User: Which surface of the target does this binder cover? The target is steroid delta-isomerase from Pseudomonadota, and the binder is an 86-residue minibinder.

Target sequence: MPSHEQKVAVVQAYIDAFAKGDPAAVAALFAPGASVEDPVGTGAHVGHDAILAFYTESMKTGAKLKLEGPVRTAGDYAAFAFSVSLAFKDTARIDVIDTFRFNEDGKVVEMRAYFGPNNMQGM

Starting binder: SEEAERRERDKTFAFRAMQRILVELKAAKTDEEKLAILRKYAKEIKRHERENNGDPEYIFEMLDFFMGPAGLKKEPEILKALYEAA

Modelled complex:
Amino acid sequence: MPSHEQKVAVVQAYIDAFAKGDPAAVAALFAPGASVEDPVGTGAHVGHDAILAFYTESMKTGAKLKLEGPVRTAGDYAAFAFSVSLAFKDTARIDVIDTFRFNEDGKVVEMRAYFGPNNMQGM
Amino acid sequence: SEEAERRERDKTFAFRAMQRILVELKAAKTDEEKLAILRKYAKEIKRHERENNGDPEYIFEMLDFFMGPAGLKKEPEILKALYEAA
């Protein structure tokens, strides 16, 4: 199982990939057959191609992520709060919590993002 | 403000419409069923505009933002065309 520090490094790599606009860098963090549900309640994207397609589309907004407090870890999981800014709408802010579940190789096997309309401002 | 409240209602409407469209399209078996679903939601957008003083330009902006990452790339354009024809 990955250490606390290894899990935090994956979260930071995720944030850095958005800063670079690099969806392949995000997809590389995931295990084969992993799932992404973003936000929860909209259905999962399963497997490398679906995950890459999802992040390719989401990055067209120019989304940038800012960590809002420490990454929490417990067992196989990390949970972290962050805010999203959008390149096309400088007033916009989305407040999100993500959870990652890791496998023994330190790859993400499940990502769930928690936000709804009440967490979106300046849109 | 009145404009801020309008935008909040329109954003919430668009988000819920996107969720419902995703669920209904997953259950649909044919292109005709999928088109019927999109016609239904084009009418729901008209109804929201009429009954809640909705701003269709803003509603379609929000739908486009929500639907692209959800894998619904063509649906905002189709919805807009059906909305304009309705």
């Amino acid at each position: 199982m990955p250490s606390h520090e290894q899990k935090v490094a994956v979260v930071q790599a995720y944030i850095d990939a958005f800063a670079k606009g690099d969806p392949a860098a995000v997809a590389a963090l995931f295990a084969p057959g992993a799932s992404v549900e973003d936000p929860v309640g909209t259905g999962a994207h399963v497997g490398h191609d679906a995950i890459l397609a999802f992040y390719t589309e989401s990055m067209k907004t120019g989304a940038k992520l800012k960590l809002e407090g420490p990454v929490r870890t417990a067992g196989d999981y990390a949970a972290f709060a962050f805010s999203v800014s959008l390149a096309f709408k400088d007033t916009a802010r989305i407040d999100v919590i993500d959870t990652f579940r890791f496998n023994e190789d330190g790859k993400v096997v499940e990502m769930r993002a928690y936000f709804g309309p009440n967490n979106m401002q300046g849109m | 403000s009145e404009e801020a409240e309008r935008r909040e209602r329109d954003k919430t409407f668009a988000f819920r419409a996107m969720q419902r469209i995703l669920v209904e399209l997953k259950a649909a078996k044919t292109d005709e069923e999928k088109l019927a679903i999109l016609r239904k939601y084009a009418k729901e957008i008209k109804r929201h505009e009429r009954e809640n003083n909705g701003d269709p330009e803003y509603i379609f902006e929000m739908l486009d933002f929500f639907m692209g990452p959800a894998g619904l790339k063509k649906e905002p354009e189709i919805l807009k065309a059906l909305y304009e024809a309705a």

Expert: Mainly through helices 1 and 3, it covers the target's loop around Pro39 and Thr42, the helix from Phe54 to Thr61, a hydrophobic patch around Phe88, and the tail from Pro117 to Met123. Nothing here is measured in a lab: the structures are computed, and each effect is judged by how a model rates the interface. Each mutant is compared with the parent sequence, the best design so far.

User: Y58N and A70V are both in helix 3. Tyr58 rests on target Met123 and hydrogen-bonds to its backbone, while Ala70 grazes target His45. Is binding up, down or flat?

Expert: Down, in the prediction, so the parent sequence stays. Asn58 makes no steady contact, and Val70 only brushes target Asp38, Thr42 and His45. Losing the tyrosine's hold is a plausible cause, but the two mutations aren't separated.

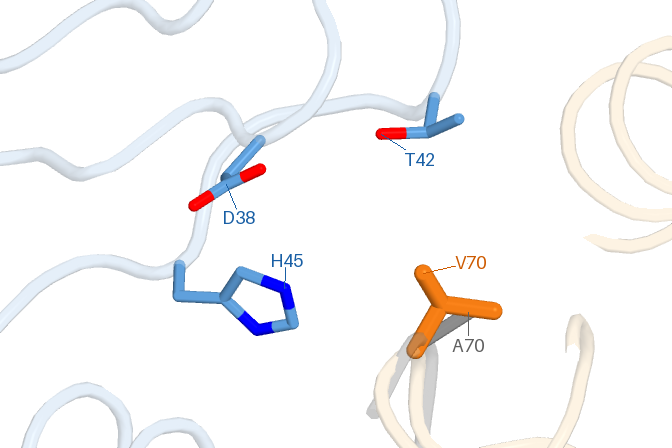
A70V is shown near target Asp38, Thr42 and His45, with the old side chain gray, the new one orange and target residues blue. The close-ups each come from a single predicted structure, whose polar contacts are dashed; the discussion ignores those that don't recur across predictions.

User: Lys26 in helix 1 skims target Gly43, and Pro69 in helix 3 sits against target Phe54 and Ser58. How's binding affected by K26R with P69R?

Expert: Positively, the model predicts, and both mutations enter the parent sequence. Arg26 hydrogen-bonds to the backbone of target Thr42. Arg69 forms a salt bridge with target Asp38 and still lies against Phe54. Arginine's long reach probably suits the oxygens of this target loop, though neither mutation can take the credit alone.

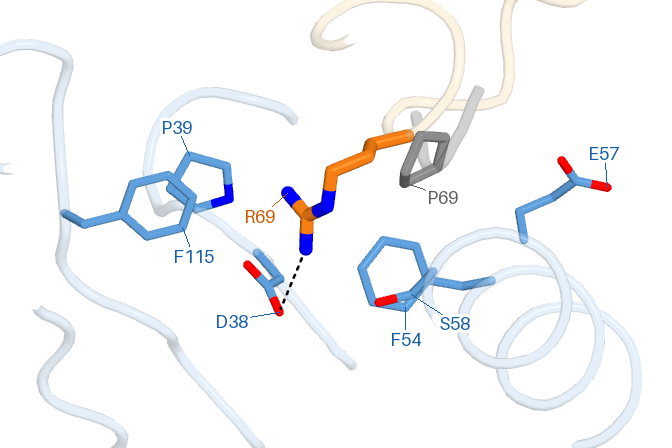
P69R is shown with target Asp38, Pro39, Phe54, Glu57, Ser58 and Phe115.

User: Leu22 in helix 1 leans on target Thr42. Is binding diminished or not in the L22E mutant?

Expert: Predicted binding is diminished, so leucine stays. Glu22 still touches Thr42, which suggests a chemical mismatch: a carboxylate is costly to shield from water, whereas leucine suits threonine's methyl group.

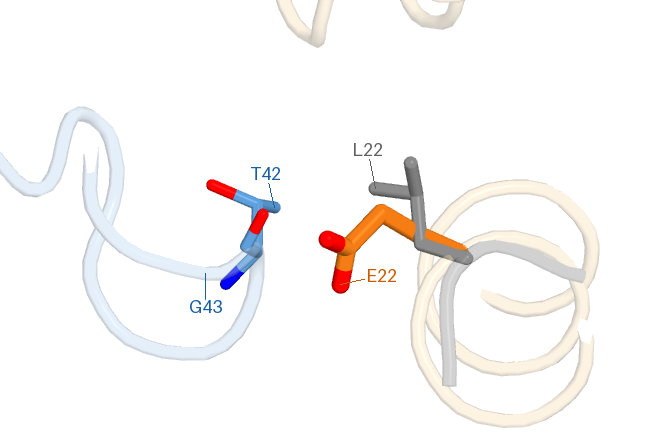
L22E is shown beside target Thr42 and Gly43.

User: Binder Arg69 pairs with target Asp38 and contacts Phe54. Is binding enhanced by R69K?

Expert: No, it's predicted to be diminished, and arginine is kept. Lys69 retains both contacts and adds target Pro39 and a backbone hydrogen bond to His45, but binder Phe65 loses target Leu86 and Phe88. Positive charge alone seems insufficient, and arginine's flat, broad tip may fit better.

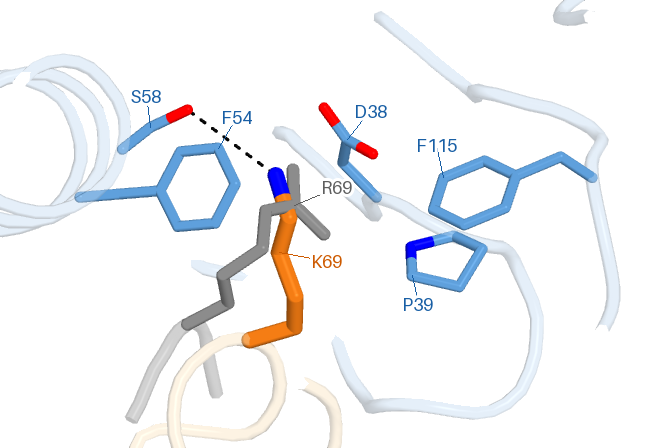
R69K is shown among target Asp38, Pro39, Phe54, Ser58 and Phe115.

User: Arg16 in helix 1 and Ile78 in helix 4 have no lasting contact with the target. Is R16E with I78K an upgrade over the parent sequence?

Expert: No, it's a sideways move for predicted binding, and neither is adopted. Both new residues also stay off the target. Binder Arg69 gains contacts with target Asp38, Pro39 and His45, while binder Phe15 and Phe65 lose some packing, so these shifts may cancel.

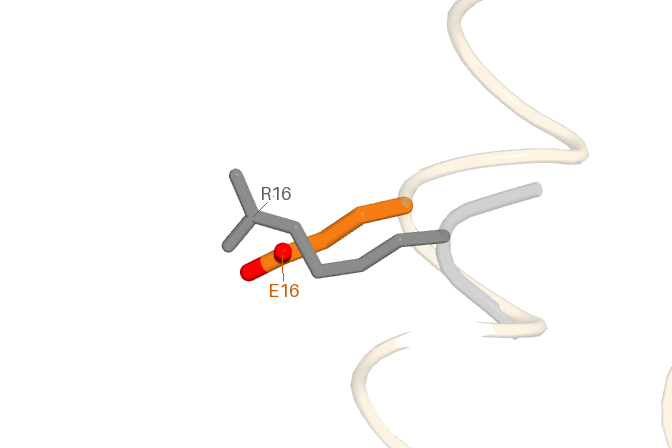
R16E is shown, with no target residue close enough to draw.

User: Binder Arg26 hydrogen-bonds to the backbone of target Thr42. Say whether R26N raises binding.

Expert: It doesn't; it lowers computed binding, so Arg26 remains. Asn26 has no stable contact with the target. It is probably too short to reach the loop, and nothing in this mutant appears to make up for that.

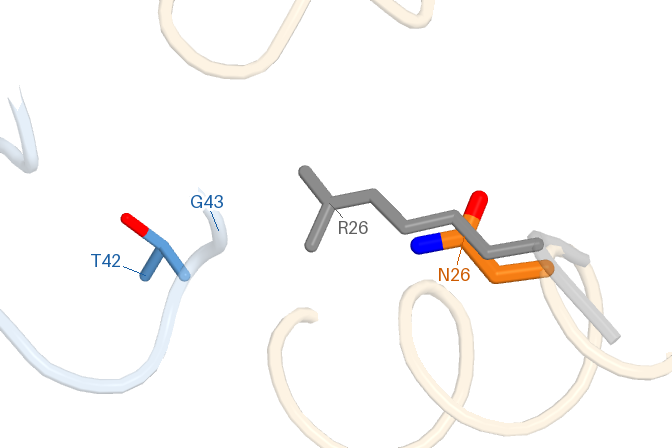
R26N is shown near target Thr42 and Gly43.

User: Tyr41 in helix 2 and Glu75 in helix 4 lie outside the interface. Up, down or flat for Y41F with E75L?

Expert: Predicted binding is flat, and the parent sequence is unchanged. Neither replacement engages the target. Binder Arg69 picks up a hydrogen bond to the backbone of target Asp38, with no evident benefit.

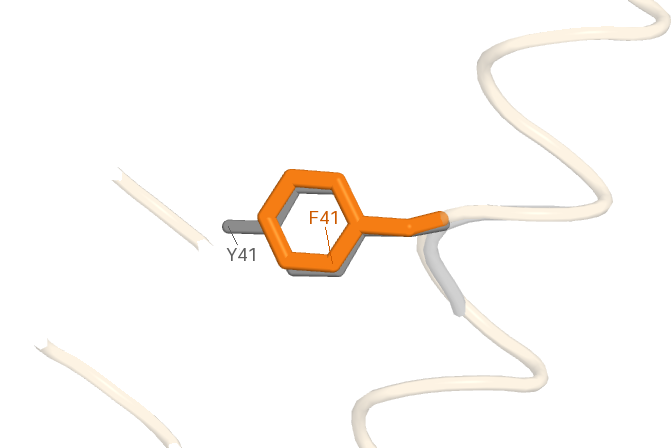
Y41F is shown, with no target residue within drawing range.

User: In helix 3, Tyr58 touches target Met123, and Arg69 holds target Asp38 and Phe54. How's binding affected by Y58F with R69A?

Expert: Negatively, as modelled, so both are dropped. Phe58 keeps its contact with Met123, but Ala69 loses the salt bridge and only grazes target Phe54 and Ser58. A bridge between binder Glu61 and target Lys89 also disappears. Removing the arginine is the likelier cause, given R69K, though the mutations come together.

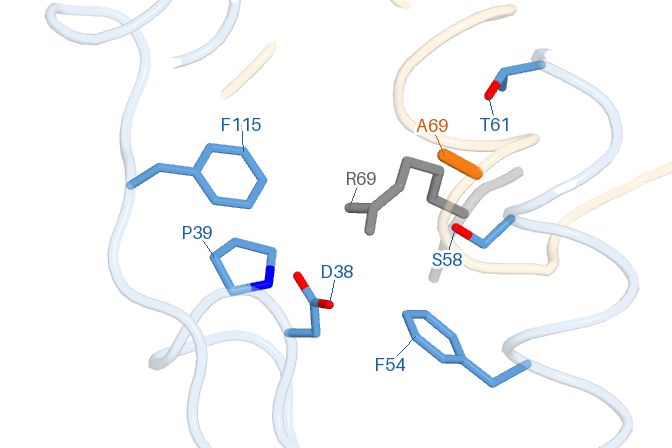
R69A is shown with target Asp38, Pro39, Phe54, Ser58, Thr61 and Phe115.

User: Lys11 in helix 1 lies along target Pro117 and Met120 and hydrogen-bonds to the backbone of each. Is binding diminished or not with K11Y?

Expert: It's greatly diminished in the prediction, so lysine stays. Tyr11 rests on target Gly116 and Pro117 without those hydrogen bonds, and the binder shifts position. Its Phe15 leaves target Pro39 and Pro117, and its Glu61 parts from target Lys89. Lysine's flexible chain and amino group probably anchor the binder to backbone carbonyls in a way a bulky ring cannot.

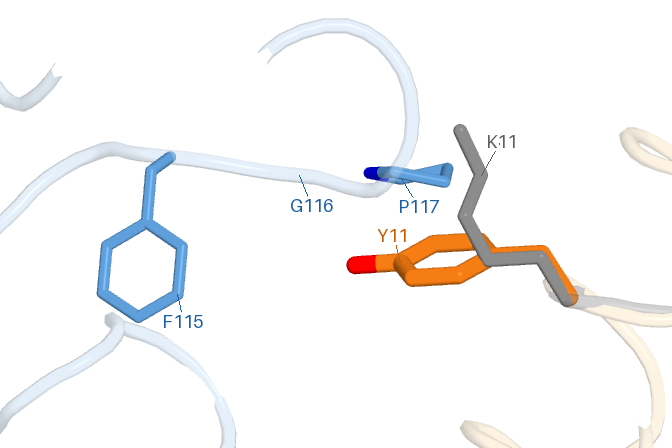
K11Y is shown with target Phe115, Gly116 and Pro117, with the old binder laid onto the new pose.

User: Neither Tyr41 in helix 2 nor Glu77 in helix 4 steadily touches the target. Is Y41F with E77K an upgrade?

Expert: No, computed binding moves sideways, and neither is carried forward. The new residues make no steady contacts either, which probably explains why even a charge reversal matters little.

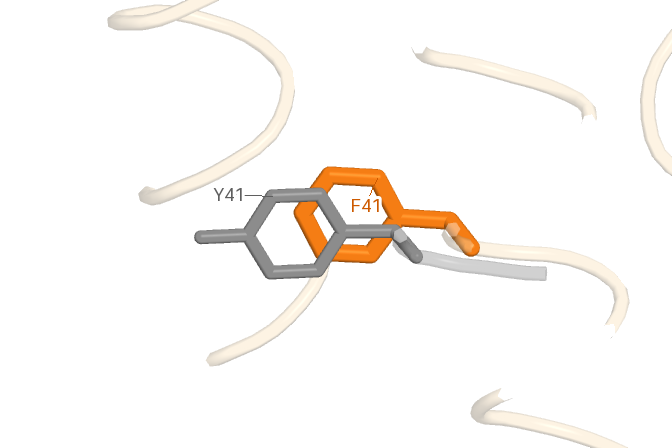
Y41F is shown, with no target residue near enough to appear.

User: Pro76 in helix 4 also has no regular contact with the target. Say whether P76F raises binding.

Expert: It does, by a large predicted margin, and it joins the parent sequence. Phe76 itself stays off the target. Elsewhere, binder Phe15 gains target Phe115 and Met120, binder Val23 reaches target Thr42, and binder Lys73 loses its salt bridge to target Glu57. Replacing proline may let the helices settle differently, but no direct contact explains the gain.

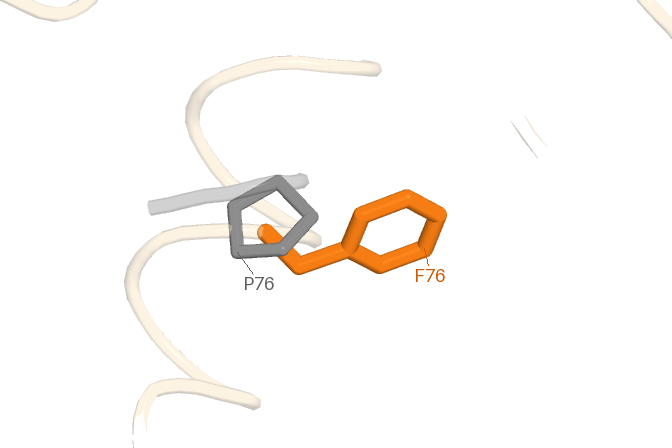
P76F is shown, with no target residue close enough to draw.

User: Phe65 in helix 3 nestles among target Thr61, Leu86, Phe88, Ile94 and Met123. Is binding enhanced by F65L?

Expert: No, it's expected to be diminished, so phenylalanine stays. Leu65 only skims target Thr61, Phe88 and Met123, and several helix 1 contacts rearrange. Leucine is hydrophobic too, so this pocket seems to need the ring's size and shape.

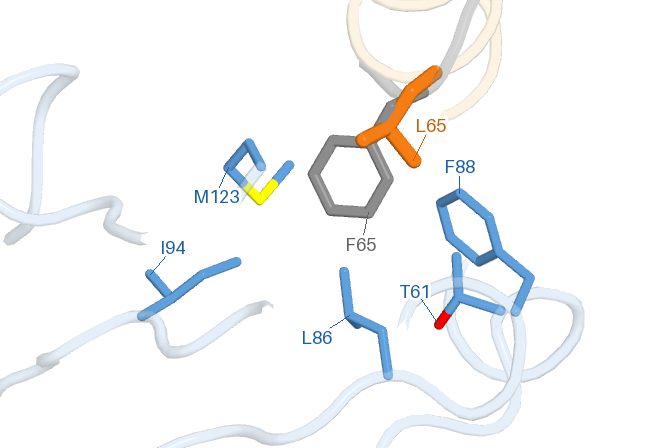
F65L is shown among target Thr61, Leu86, Phe88, Ile94 and Met123.

User: Binder Lys11 hydrogen-bonds to the target backbone at Pro117 and Met120, while binder Arg26 does so at Thr42 and also touches Gly43. Up, down or flat for K11V with R26F?

Expert: Far down, by prediction, and neither is kept. Val11 touches target Pro117 and Phe26 meets target His45, but neither side chain can donate a hydrogen bond. Losing polar anchors at both ends of helix 1's contact face is the likely reason. K11Y suggests that Lys11 matters greatly, but each mutation's share here is unknown.

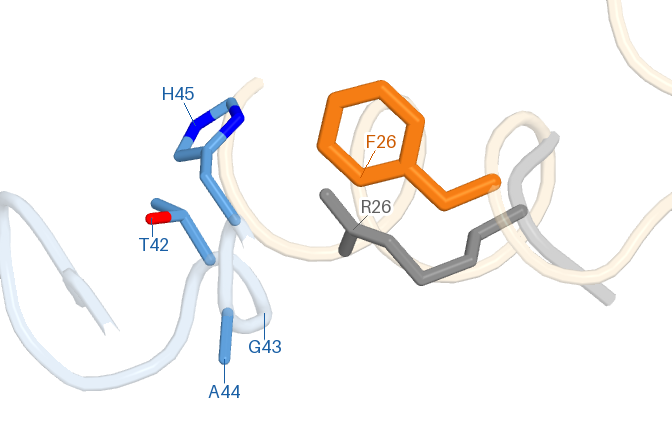
R26F is shown beside target Thr42, Gly43, Ala44 and His45.

User: Phe15 in helix 1 contacts target Pro39, Phe115, Gly116, Pro117 and Met120. How's binding affected by F15P?

Expert: Very negatively, in the model, so Phe15 remains. Pro15 reaches only target Pro117, and binder Lys11 loses its hydrogen bonds to target Pro117 and Met120, contacting Asn118 instead. Proline removes the aromatic ring and probably distorts the helix, and either could contribute.

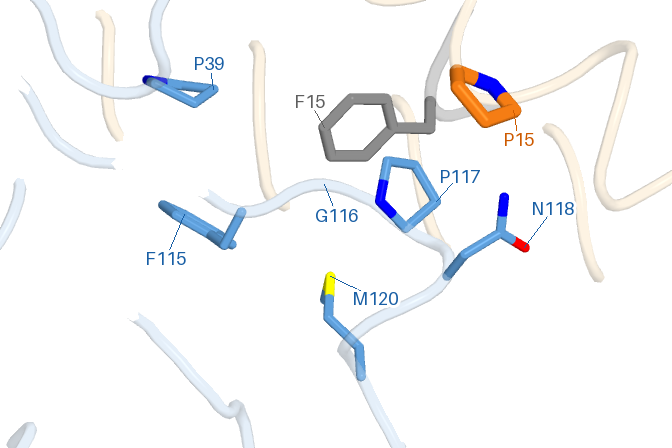
F15P is shown with target Pro39, Phe115, Gly116, Pro117, Asn118 and Met120.

User: Binder Leu22 sits against target Thr42. Is binding diminished or not with L22I?

Expert: Predicted binding is undiminished, but about level, so the parent sequence keeps leucine. Ile22 holds the same contact, while binder Arg26 gains hydrogen bonds to target Gly43 and His45. Taken with L22E, this suggests that nonpolar character matters more here than exact branching.

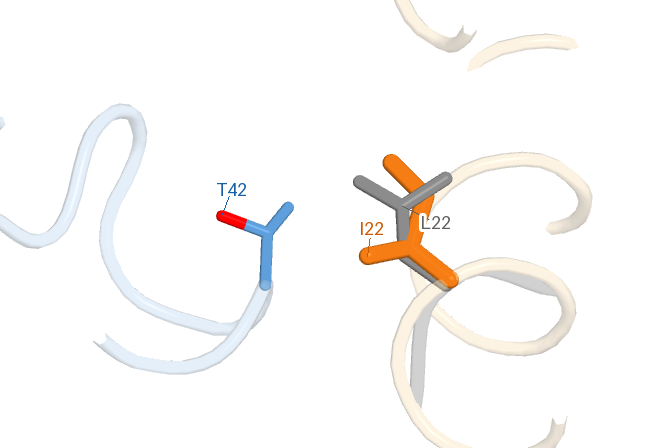
L22I is shown next to target Thr42.

User: Binder Arg26 engages target Thr42 and Gly43, and Glu61 in helix 3 forms a salt bridge with target Lys89. Is binding enhanced by R26H with E61Q?

Expert: No, it's essentially unaltered in the prediction, and neither is adopted. His26 makes no steady contact, Gln61 hydrogen-bonds to the backbone of target Met123, and binder Tyr58 slips off that methionine. Since R26N is unfavorable, Gln61 may be compensating, or histidine may be better tolerated than asparagine. The contacts don't settle which.

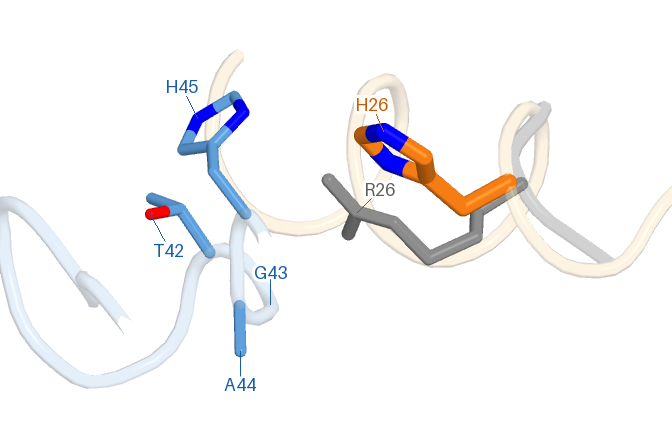
R26H is shown near target Thr42, Gly43, Ala44 and His45.

User: Which design comes out best overall?

Expert: The one carrying K26R, P69R and P76F. It is predicted to bind far better than the starting binder, and its interface is modelled with confidence.

Final binder: SEEAERRERDKTFAFRAMQRILVELRAAKTDEEKLAILRKYAKEIKRHERENNGDPEYIFEMLDFFMGRAGLKKEFEILKALYEAA

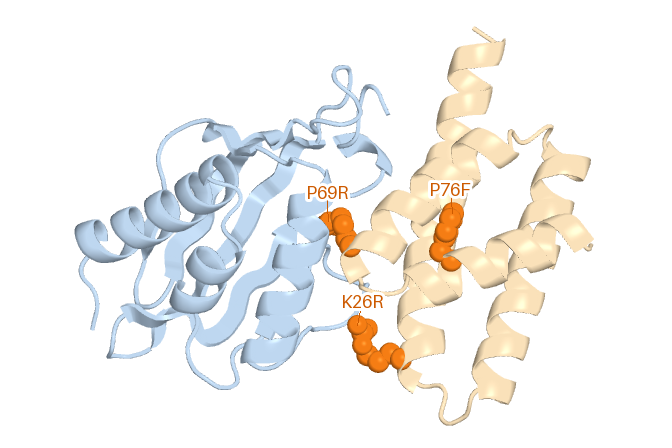
The whole final complex is shown with the target pale blue, the binder pale orange, and the K26R, P69R and P76F side chains as orange spheres.

User: What does this target want from a binder?

Expert: The predictions favor aromatic anchors flanked by long, positively charged side chains. Binder Phe15 spans target Pro39 and the stretch from Phe115 to Met120, while binder Phe65 fills the pocket around target Phe88. Binder Lys11 hydrogen-bonds to the backbone of the target's tail, and binder Arg69 pairs with target Asp38, a role in which lysine does less well. Binder Arg26 reaches the backbone of target Thr42, although histidine is tolerated there alongside E61Q.

They also favor leucine or isoleucine at binder position 22, against target Thr42, and phenylalanine over proline at binder position 76, apparently through an indirect effect. The other mutants confined to positions outside the interface change little.

On the binder, the predictions argue against tyrosine at 11, proline at 15, glutamate at 22, asparagine at 26 and leucine at 65.